# A helical minibinder against MoaD

The target was the molybdenum cofactor biosynthesis protein MoaD from Halorhodospira halochloris: MSTTKEHIAVYIEFFGAFREYGTGVELSLESGCRAEQVKLALESTIGSGAANLLTHSVLADEEQILGPDWQLDKPAHLAILPPVSGG

The starting design was a minibinder of 94 residues: PPRRRRLNREELERLLREVMSGYSEIFEEFKELVREVLQGGGGEEGERLRIAYRRLFRILVQVIRRFFHENGVVISVEELEELFQRYVRENLLN

The two are predicted to dock like this:
């Protein structure tokens, strides 16, 4: 039986405005974690100064833009994409 | 907005230019990665570049798909990939 206490590696690659925080970061997150929870964990790691940027950013992988139904169920390599220019 | 419409090539390119101008910093990063892949040889560093290229290509395709969907445009993933590959090729010299 899979438990909600399992931690899964998530690498988040930075692009655009996120480059000021480096090239990426590895997080260890609970199985079942949703995209918004991933963004909250990222904020905790890179600092509250990124809160506004993160609010308007999206997470993506090779197959999709992560929507509200996405759940972390295996090791993931994600990209955090800053908001559209001029917005 | 209209639902379920197909666009001609010129219209698709215009819409593609619109979304890429909104992600211009990432698109410039992608173009540089493409140039590095084209200059790369075999070996471990060349393979890392090709892996990075394939990943970012696919990620950008998802961004474009979402934008096209939001604008009611009907296009298959395969057609979109071809369109984006052509767009990238035409923009490498600019």
């Amino acid at each position: 039986m899979s438990t909600t206490k399992e931690h899964i590696a998530v690498y988040i690659e930075f692009f655009g405005a996120f480059r000021e925080y480096g090239t990426g970061v590895e997080l260890s997150l609970e199985s079942g974690c949703r995209a918004e929870q991933v963004k909250l964990a990222l904020e905790s790691t890179i600092g509250s100064g990124a809160a506004n940027l993160l609010t308007h950013s999206v997470l993506a992988d090779e197959e999709q833009i992560l929507g509200p139904d996405w759940q972390l169920d295996k090791p993931a390599h994600l990209a955090i994409l800053p908001p559209v220019s001029g917005g | 907005p209209p639902r379920r419409r197909r666009l001609n090539r010129e219209e698709l390119e215009r819409l593609l230019r619109e979304v890429m101008s909104g992600y211009s910093e990432i698109f410039e990063e992608f173009k540089e990665l493409v140039r590095e892949v084209l200059q790369g040889g075999g070996g471990e560093e060349g393979e890392r570049l090709r892996i990075a290229y394939r990943r970012l290509f696919r990620i950008l395709v998802q961004v474009i798909r979402r934008f096209f969907h939001e604008n009611g445009v009907v296009i298959s993933v395969e057609e979109l990939e071809e369109l984006f590959q052509r767009y990238v090729r035409e923009n490498l010299l600019n």

The site comprised several MoaD strands and their adjoining loops. Binder helix 1 lay against target F15, G16 and R19 and the C-terminal stretch from L81 to S85. Helix 2 also reached F15 and L81, and covered target H77, A79 and the acidic segment from D61 to I65.

All structures and binding effects were predicted by computation, with none measured experimentally. Each candidate was made from the best design so far, termed the template.

## Contacts along both helices

The first candidate combined Y23N in helix 1 with L56M in helix 2. Binder Y23 had rested against target V84, and L56 against target F15. The predicted consequence was poorer binding. M56 still reached F15, but N23 had no stable partner, and the backbone hydrogen bond from binder G22 to target S85 was among the contacts lost. Binder F27 now met V84. Removal of the aromatic ring was the likelier cause, although the substitutions were not separated.

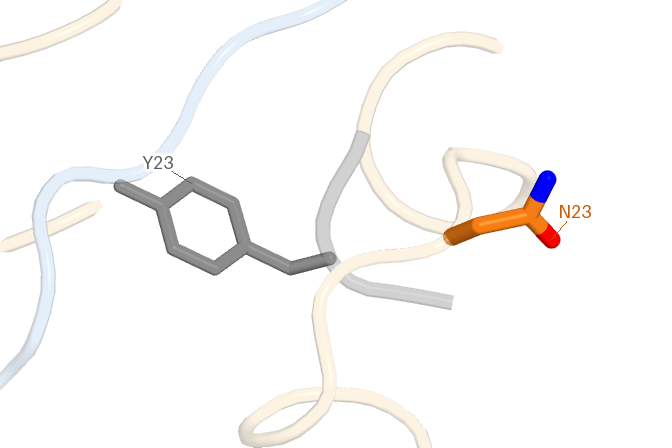
Y23N is shown with the old binder laid onto the new pose, the old side chain gray and the new orange; target residues, blue in other close-ups, are too distant to appear. Each close-up shows one of several predicted models, with close polar atoms joined by dashes; the text counts only contacts that most of the models share.

E29K and R66K were introduced together. Binder E29 had formed a salt bridge with target R19 and a hydrogen bond to the G16 backbone, while binder R66 lay against target I65. Modelled binding deteriorated sharply relative to the template, and the binder could not be placed reliably. A lysine facing R19 would replace attraction with repulsion, though R66K may have contributed.

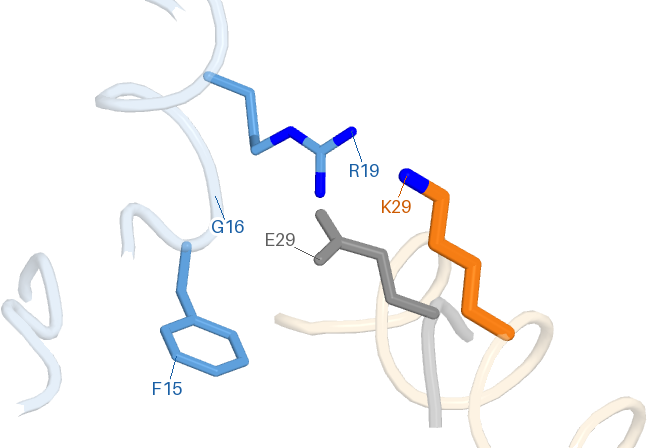
E29K is shown with target F15, G16 and R19.

I59L altered a helix 2 residue that had contacted target D61, A79 and L81. Under this substitution, the interface was predicted to weaken. L59 touched target A60, D61 and A79 but no longer L81, and binder E29 and Q62 lost their hydrogen bonds to the target backbone. Moving the side-chain branch outward from the β-carbon may have changed how both helices sat.

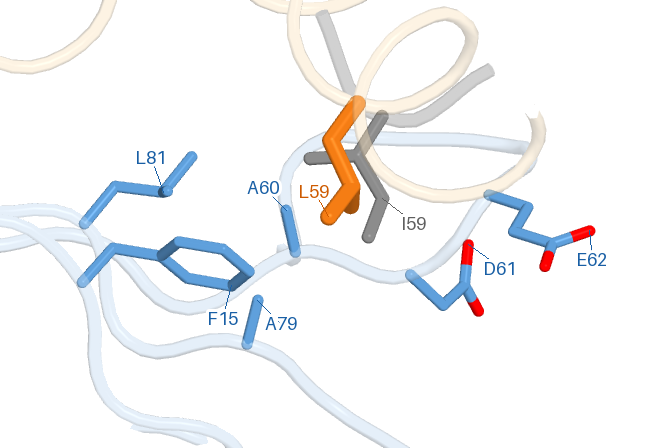
I59L is shown among target F15, A60, D61, E62, A79 and L81.

## Helix 1 near target G16 and R19

F30L replaced a binder phenylalanine that had no persistent contact with MoaD. This candidate was expected to bind more tightly than the template. L30 had no such contact either, so the contacts left the gain unexplained. F30L was carried forward in the new template.

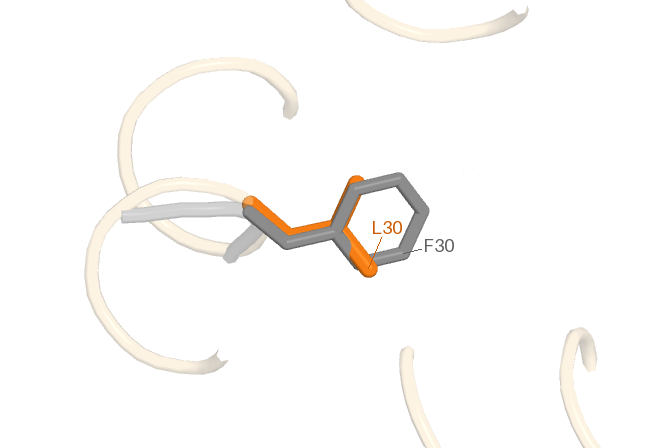
F30L is shown, with no target residue near enough to be drawn.

E25S changed a binder glutamate that had only grazed target G16 and A17. In the prediction, binding held at about the same level. S25 brushed G16 alone, suggesting that this peripheral position contributed little, and the template kept E25.

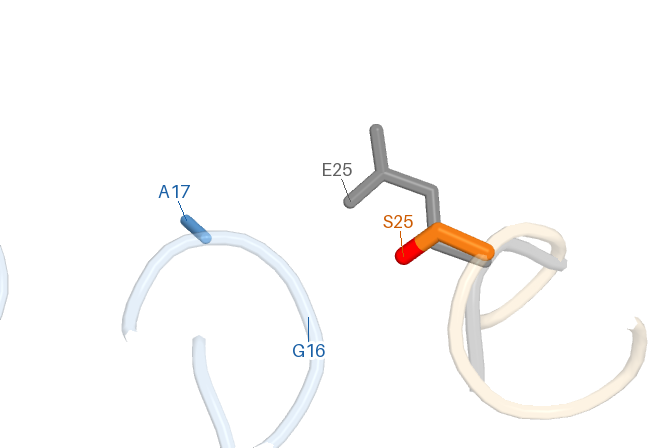
E25S is shown beside target G16 and A17.

E29Q put an amide in place of the binder carboxylate that had engaged target R19 and the G16 backbone. Computed binding declined against the template. Q29 made only glancing contact with target F15, G16 and R19, without the salt bridge or hydrogen bond. Because glutamine is close to glutamate in size, the loss pointed to a need for the negative charge.

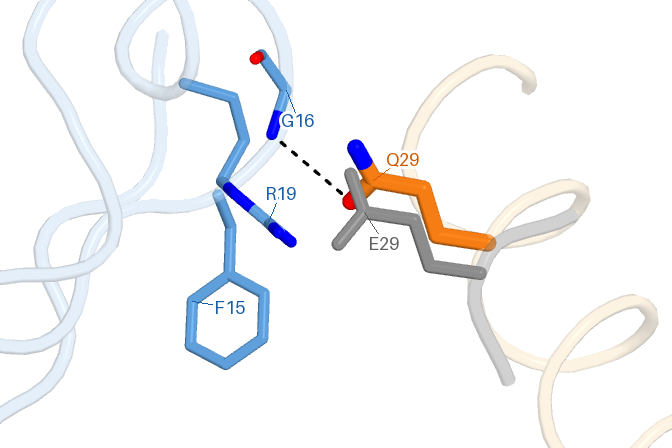
E29Q is shown alongside target F15, G16 and R19.

## Helix 2 and the target's acidic residues

The next candidate paired R58H with I59E. Binder R58 had formed a salt bridge with target E62, and I59 had sat against target D61, E62, A79 and L81. With both substitutions, the modelled interface became much weaker. No dependable bound arrangement emerged. Plausibly, an acidic and partly hydrophobic patch accommodated a new carboxylate poorly, especially with a neighbouring positive charge removed.

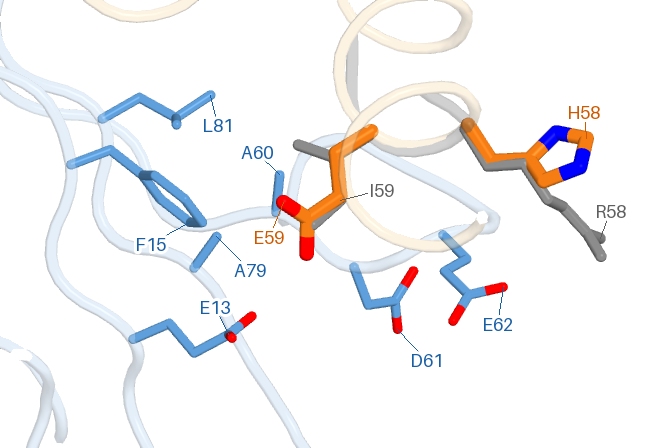
R58H and I59E are laid onto the earlier design's pose, near target residues including D61, E62, A79 and L81.

E29Q was then combined with R55K. Binder E29 had bonded to target G16 and R19; R55 had made salt bridges with target E13 and E62 and a hydrogen bond to the H77 backbone. The candidate was expected to bind far less tightly than the template, and its position on MoaD was uncertain. The loss exceeded that of E29Q alone, suggesting that lysine, despite its charge, could not reproduce the network of arginine's broad guanidinium group.

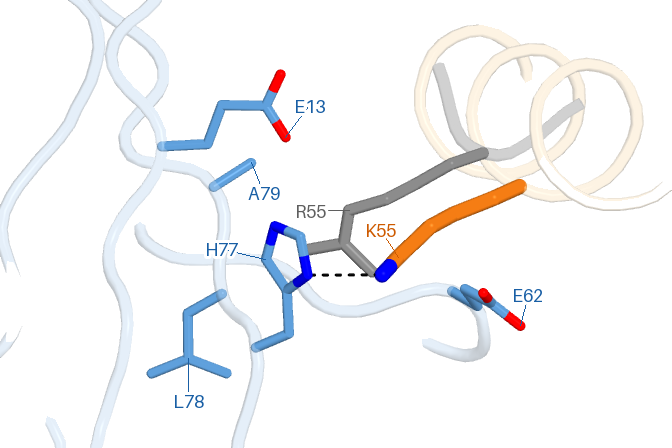
R55K is shown with target E13, E62, H77, L78 and A79.

## Helix 1 and the target's C-terminal tail

Y23M exchanged the binder tyrosine lying on target V84 for a flexible, nonpolar side chain. The result was a large drop in predicted binding. M23 still contacted V84, now joined by binder F67, while binder Q62 lost its hydrogen bond to the target E62 backbone. Simply touching V84 was apparently insufficient.

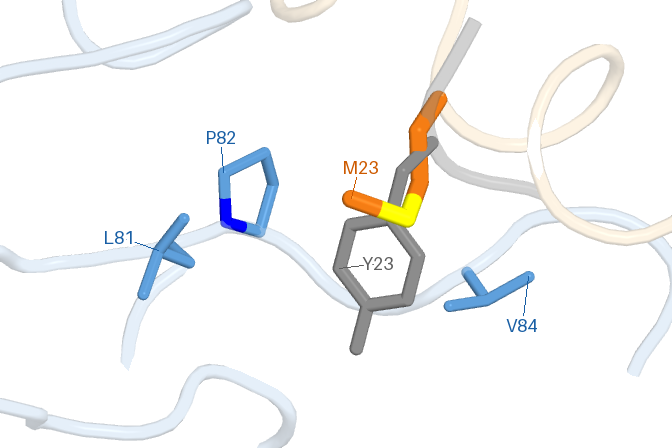
Y23M is shown against target L81, P82 and V84.

Y23W placed a larger ring at the same contact with target V84. Modelled binding fell relative to the template, though less than with methionine. W23 lay against target L81 and V84 and hydrogen-bonded to the P82 backbone. Binder G22 also gained a bond to target S85, and V63 a contact with target I65. These additions did not explain the decline; the bulky indole may have fitted less comfortably.

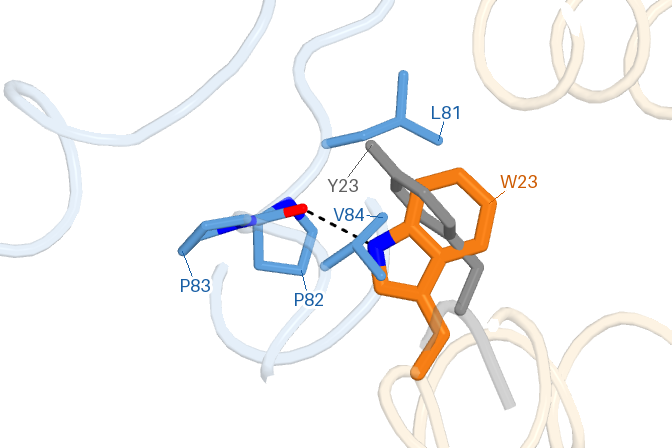
Y23W is shown with target L81, P82, P83 and V84.

Y23F removed only the hydroxyl from the binder ring that had met target V84. Under this substitution, the computed interface became far weaker. F23 retained V84, and binder I59 lost target L81, although E29 and V63 gained packing. Since methionine and phenylalanine both fared worse than tryptophan, a hydrogen-bond donor probably mattered here, even though the template's Y23 showed no steady hydrogen bond to MoaD.

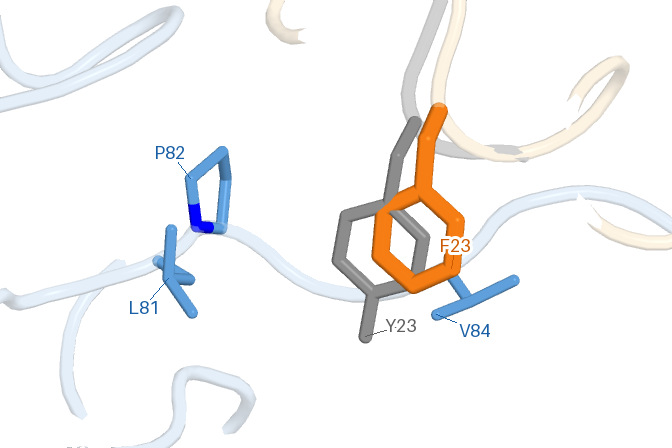
Y23F is shown beside target L81, P82 and V84.

## The target's F15 and E62 loops

L56F and R58A changed binder residues that had, respectively, touched target F15 and formed a salt bridge with target E62. The candidate was predicted to bind less well than the template. Both new side chains still touched those partners, but the salt bridge was gone, and added packing by binder Y23, V63 and F67 did not compensate. Either the lost charge or the bulk of F56 could have been responsible.

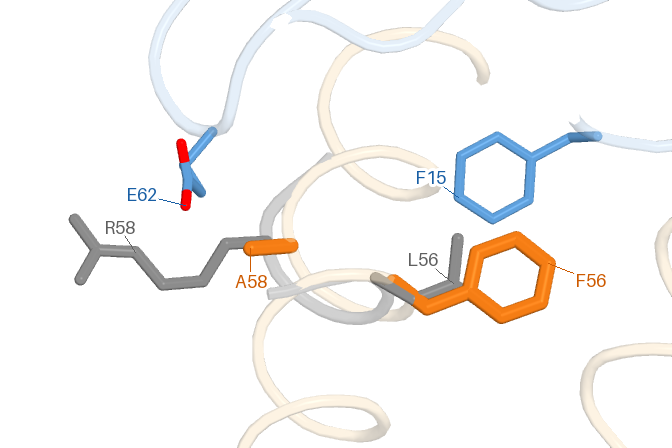
L56F and R58A are shown with target F15 and E62.

E29A shortened to a methyl group the binder side chain that had bonded to target G16 and R19. Predicted binding worsened greatly, and no reliable complex was obtained. The order of glutamate, glutamine and alanine suggested that a long polar side chain offered partial support, while the full contribution required the charge.

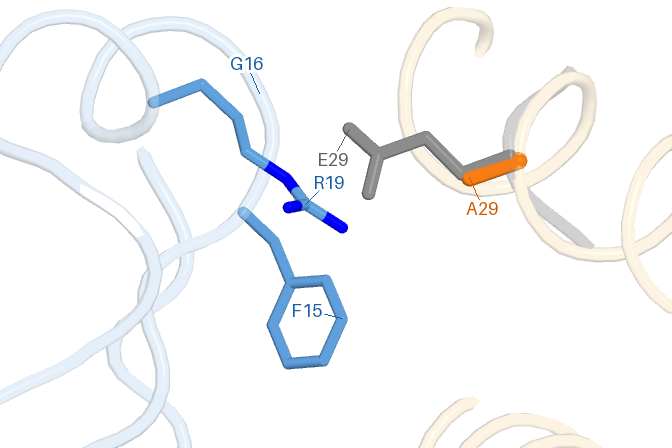
E29A is laid onto the earlier design's pose beside target F15, G16 and R19.

Q62W was accompanied by R66V. Binder Q62 had hydrogen-bonded to the target E62 backbone and lain along E62 to I65, while binder R66 had touched I65. Computed binding deteriorated severely against the template, leaving the binder's placement unresolved. Tryptophan may have been too large for this close polar contact, or valine too short to reach I65; their effects could not be distinguished.

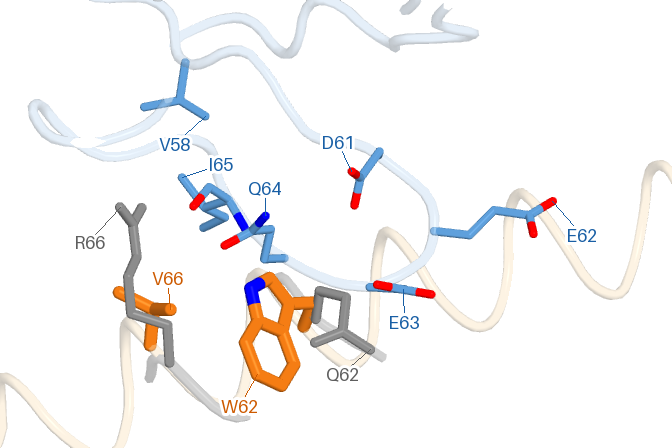
Q62W and R66V are shown with target V58 and D61 through I65.

## Binder positions outside the contact surface

L12A in helix 1 and L93A in the binder's terminal loop replaced leucines that had no lasting contact with MoaD. Under these substitutions, the interface was predicted to strengthen. Neither alanine engaged the target, but binder V19 now reached target V84, and Y23 extended to target L81 and P82. A small resettling of helix 1 was possible, though neither substitution could be credited individually. Both joined F30L in the template.

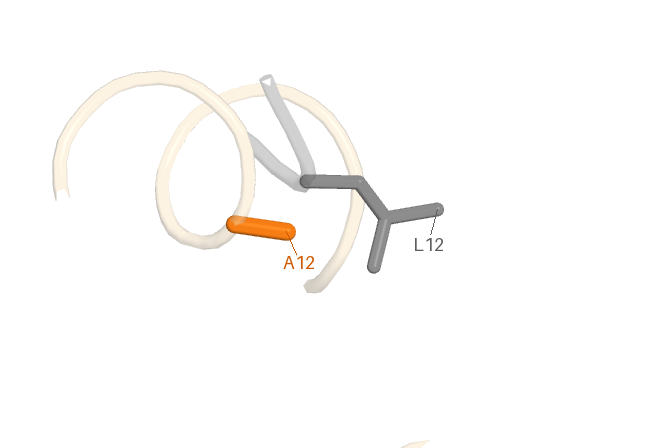
L12A is shown, with no target residue close enough to appear.

## Helix 2 over target F15 and L81

R58D was combined with L60N. Binder R58 had formed its salt bridge with target E62, whereas L60 had only skimmed target L81. This candidate was expected to bind much more weakly than the template. It could not be positioned with confidence. Aspartate would probably repel E62, and a polar residue at binder position 60 might also have disturbed hydrophobic packing.

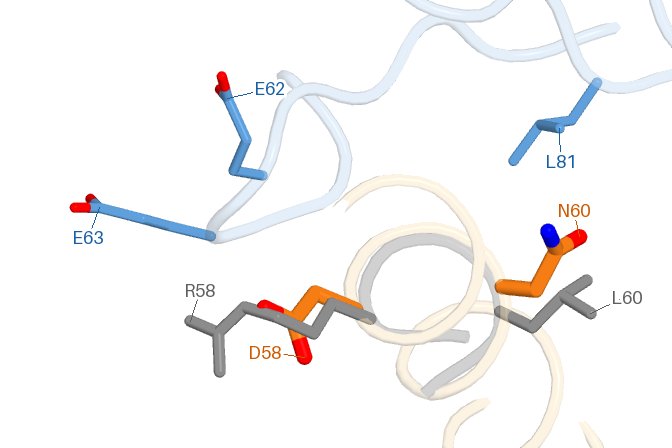
R58D and L60N are shown with target E62, E63 and L81.

I59V trimmed the binder residue that had contacted target D61, E62, A79 and L81. Predicted binding was essentially unchanged, and the template retained I59. V59 kept D61, A79 and L81, although binder R55 lost its bonds to target E13 and the H77 backbone, and I26 lost target P82. Together with the leucine result, this suggested that a β-branched hydrophobic residue suited the position.

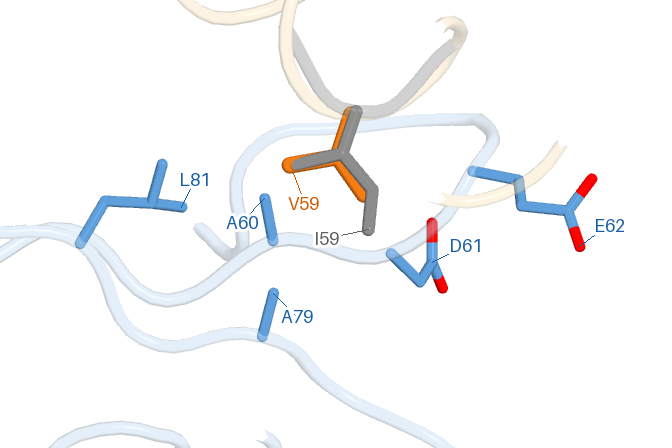
I59V is shown among target A60, D61, E62, A79 and L81.

L56T introduced a smaller, more polar side chain where the binder leucine had met target F15. Modelled binding improved over the template. T56 maintained that contact, while binder I59 gained F15 and V63 gained target L81. Less bulk may have allowed helix 2 to settle more closely on this hydrophobic surface. L56T was retained.

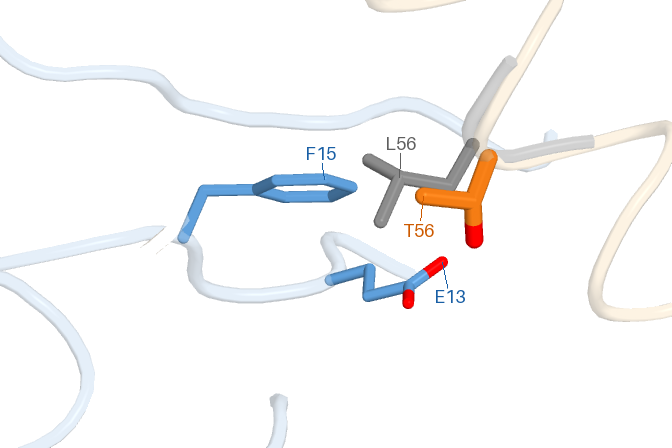
L56T is shown beside target E13 and F15.

## The interface as a whole

The best design carried L12A, F30L, L56T and L93A, and was predicted to bind far better than the starting design. Its sequence was: PPRRRRLNREEAERLLREVMSGYSEIFEELKELVREVLQGGGGEEGERLRIAYRRTFRILVQVIRRFFHENGVVISVEELEELFQRYVRENLAN

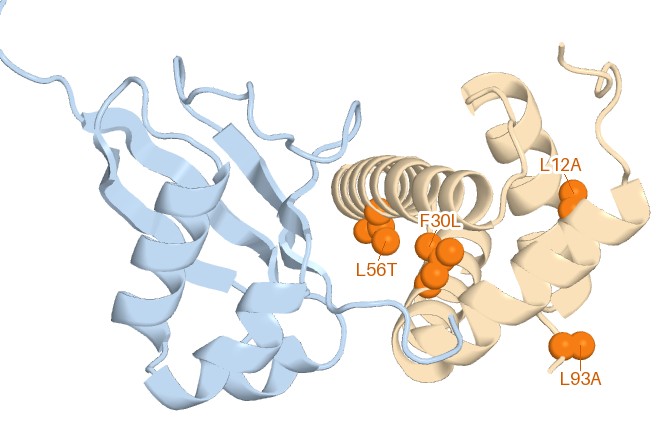
The final complex is shown with the target pale blue, the binder pale orange, and side chains that differ from the start as orange spheres.

The predictions favoured a hydrophobic centre over target F15, A79 and L81, supplied by binder I26, I59, L60 and V63 alongside the compact T56. Position 59 was best served by isoleucine or valine. At the target's tail, binder V19 and F67 flanked V84, and position 23 preferred tyrosine, which in the final model lay against target L81, P82 and V84 and hydrogen-bonded to the P82 backbone.

Around this centre, the predictions favoured complementary polar groups: binder E29 opposite target R19, R55 between target E13 and E62, and R58 beside E62. Binder Q62 bonded to the target backbone, and R66 covered target I65. The evidence was most direct for E29, since the other four were changed only in pairs of substitutions.

The changes disfavoured by the predictions were loss of the negative charge at binder position 29, replacement of Y23, leucine at 59, and combinations that placed acids at 58 or 59 or tryptophan at 62. Additional contacts did not guarantee better predicted binding, whereas smaller side chains at some positions outside the interface improved it.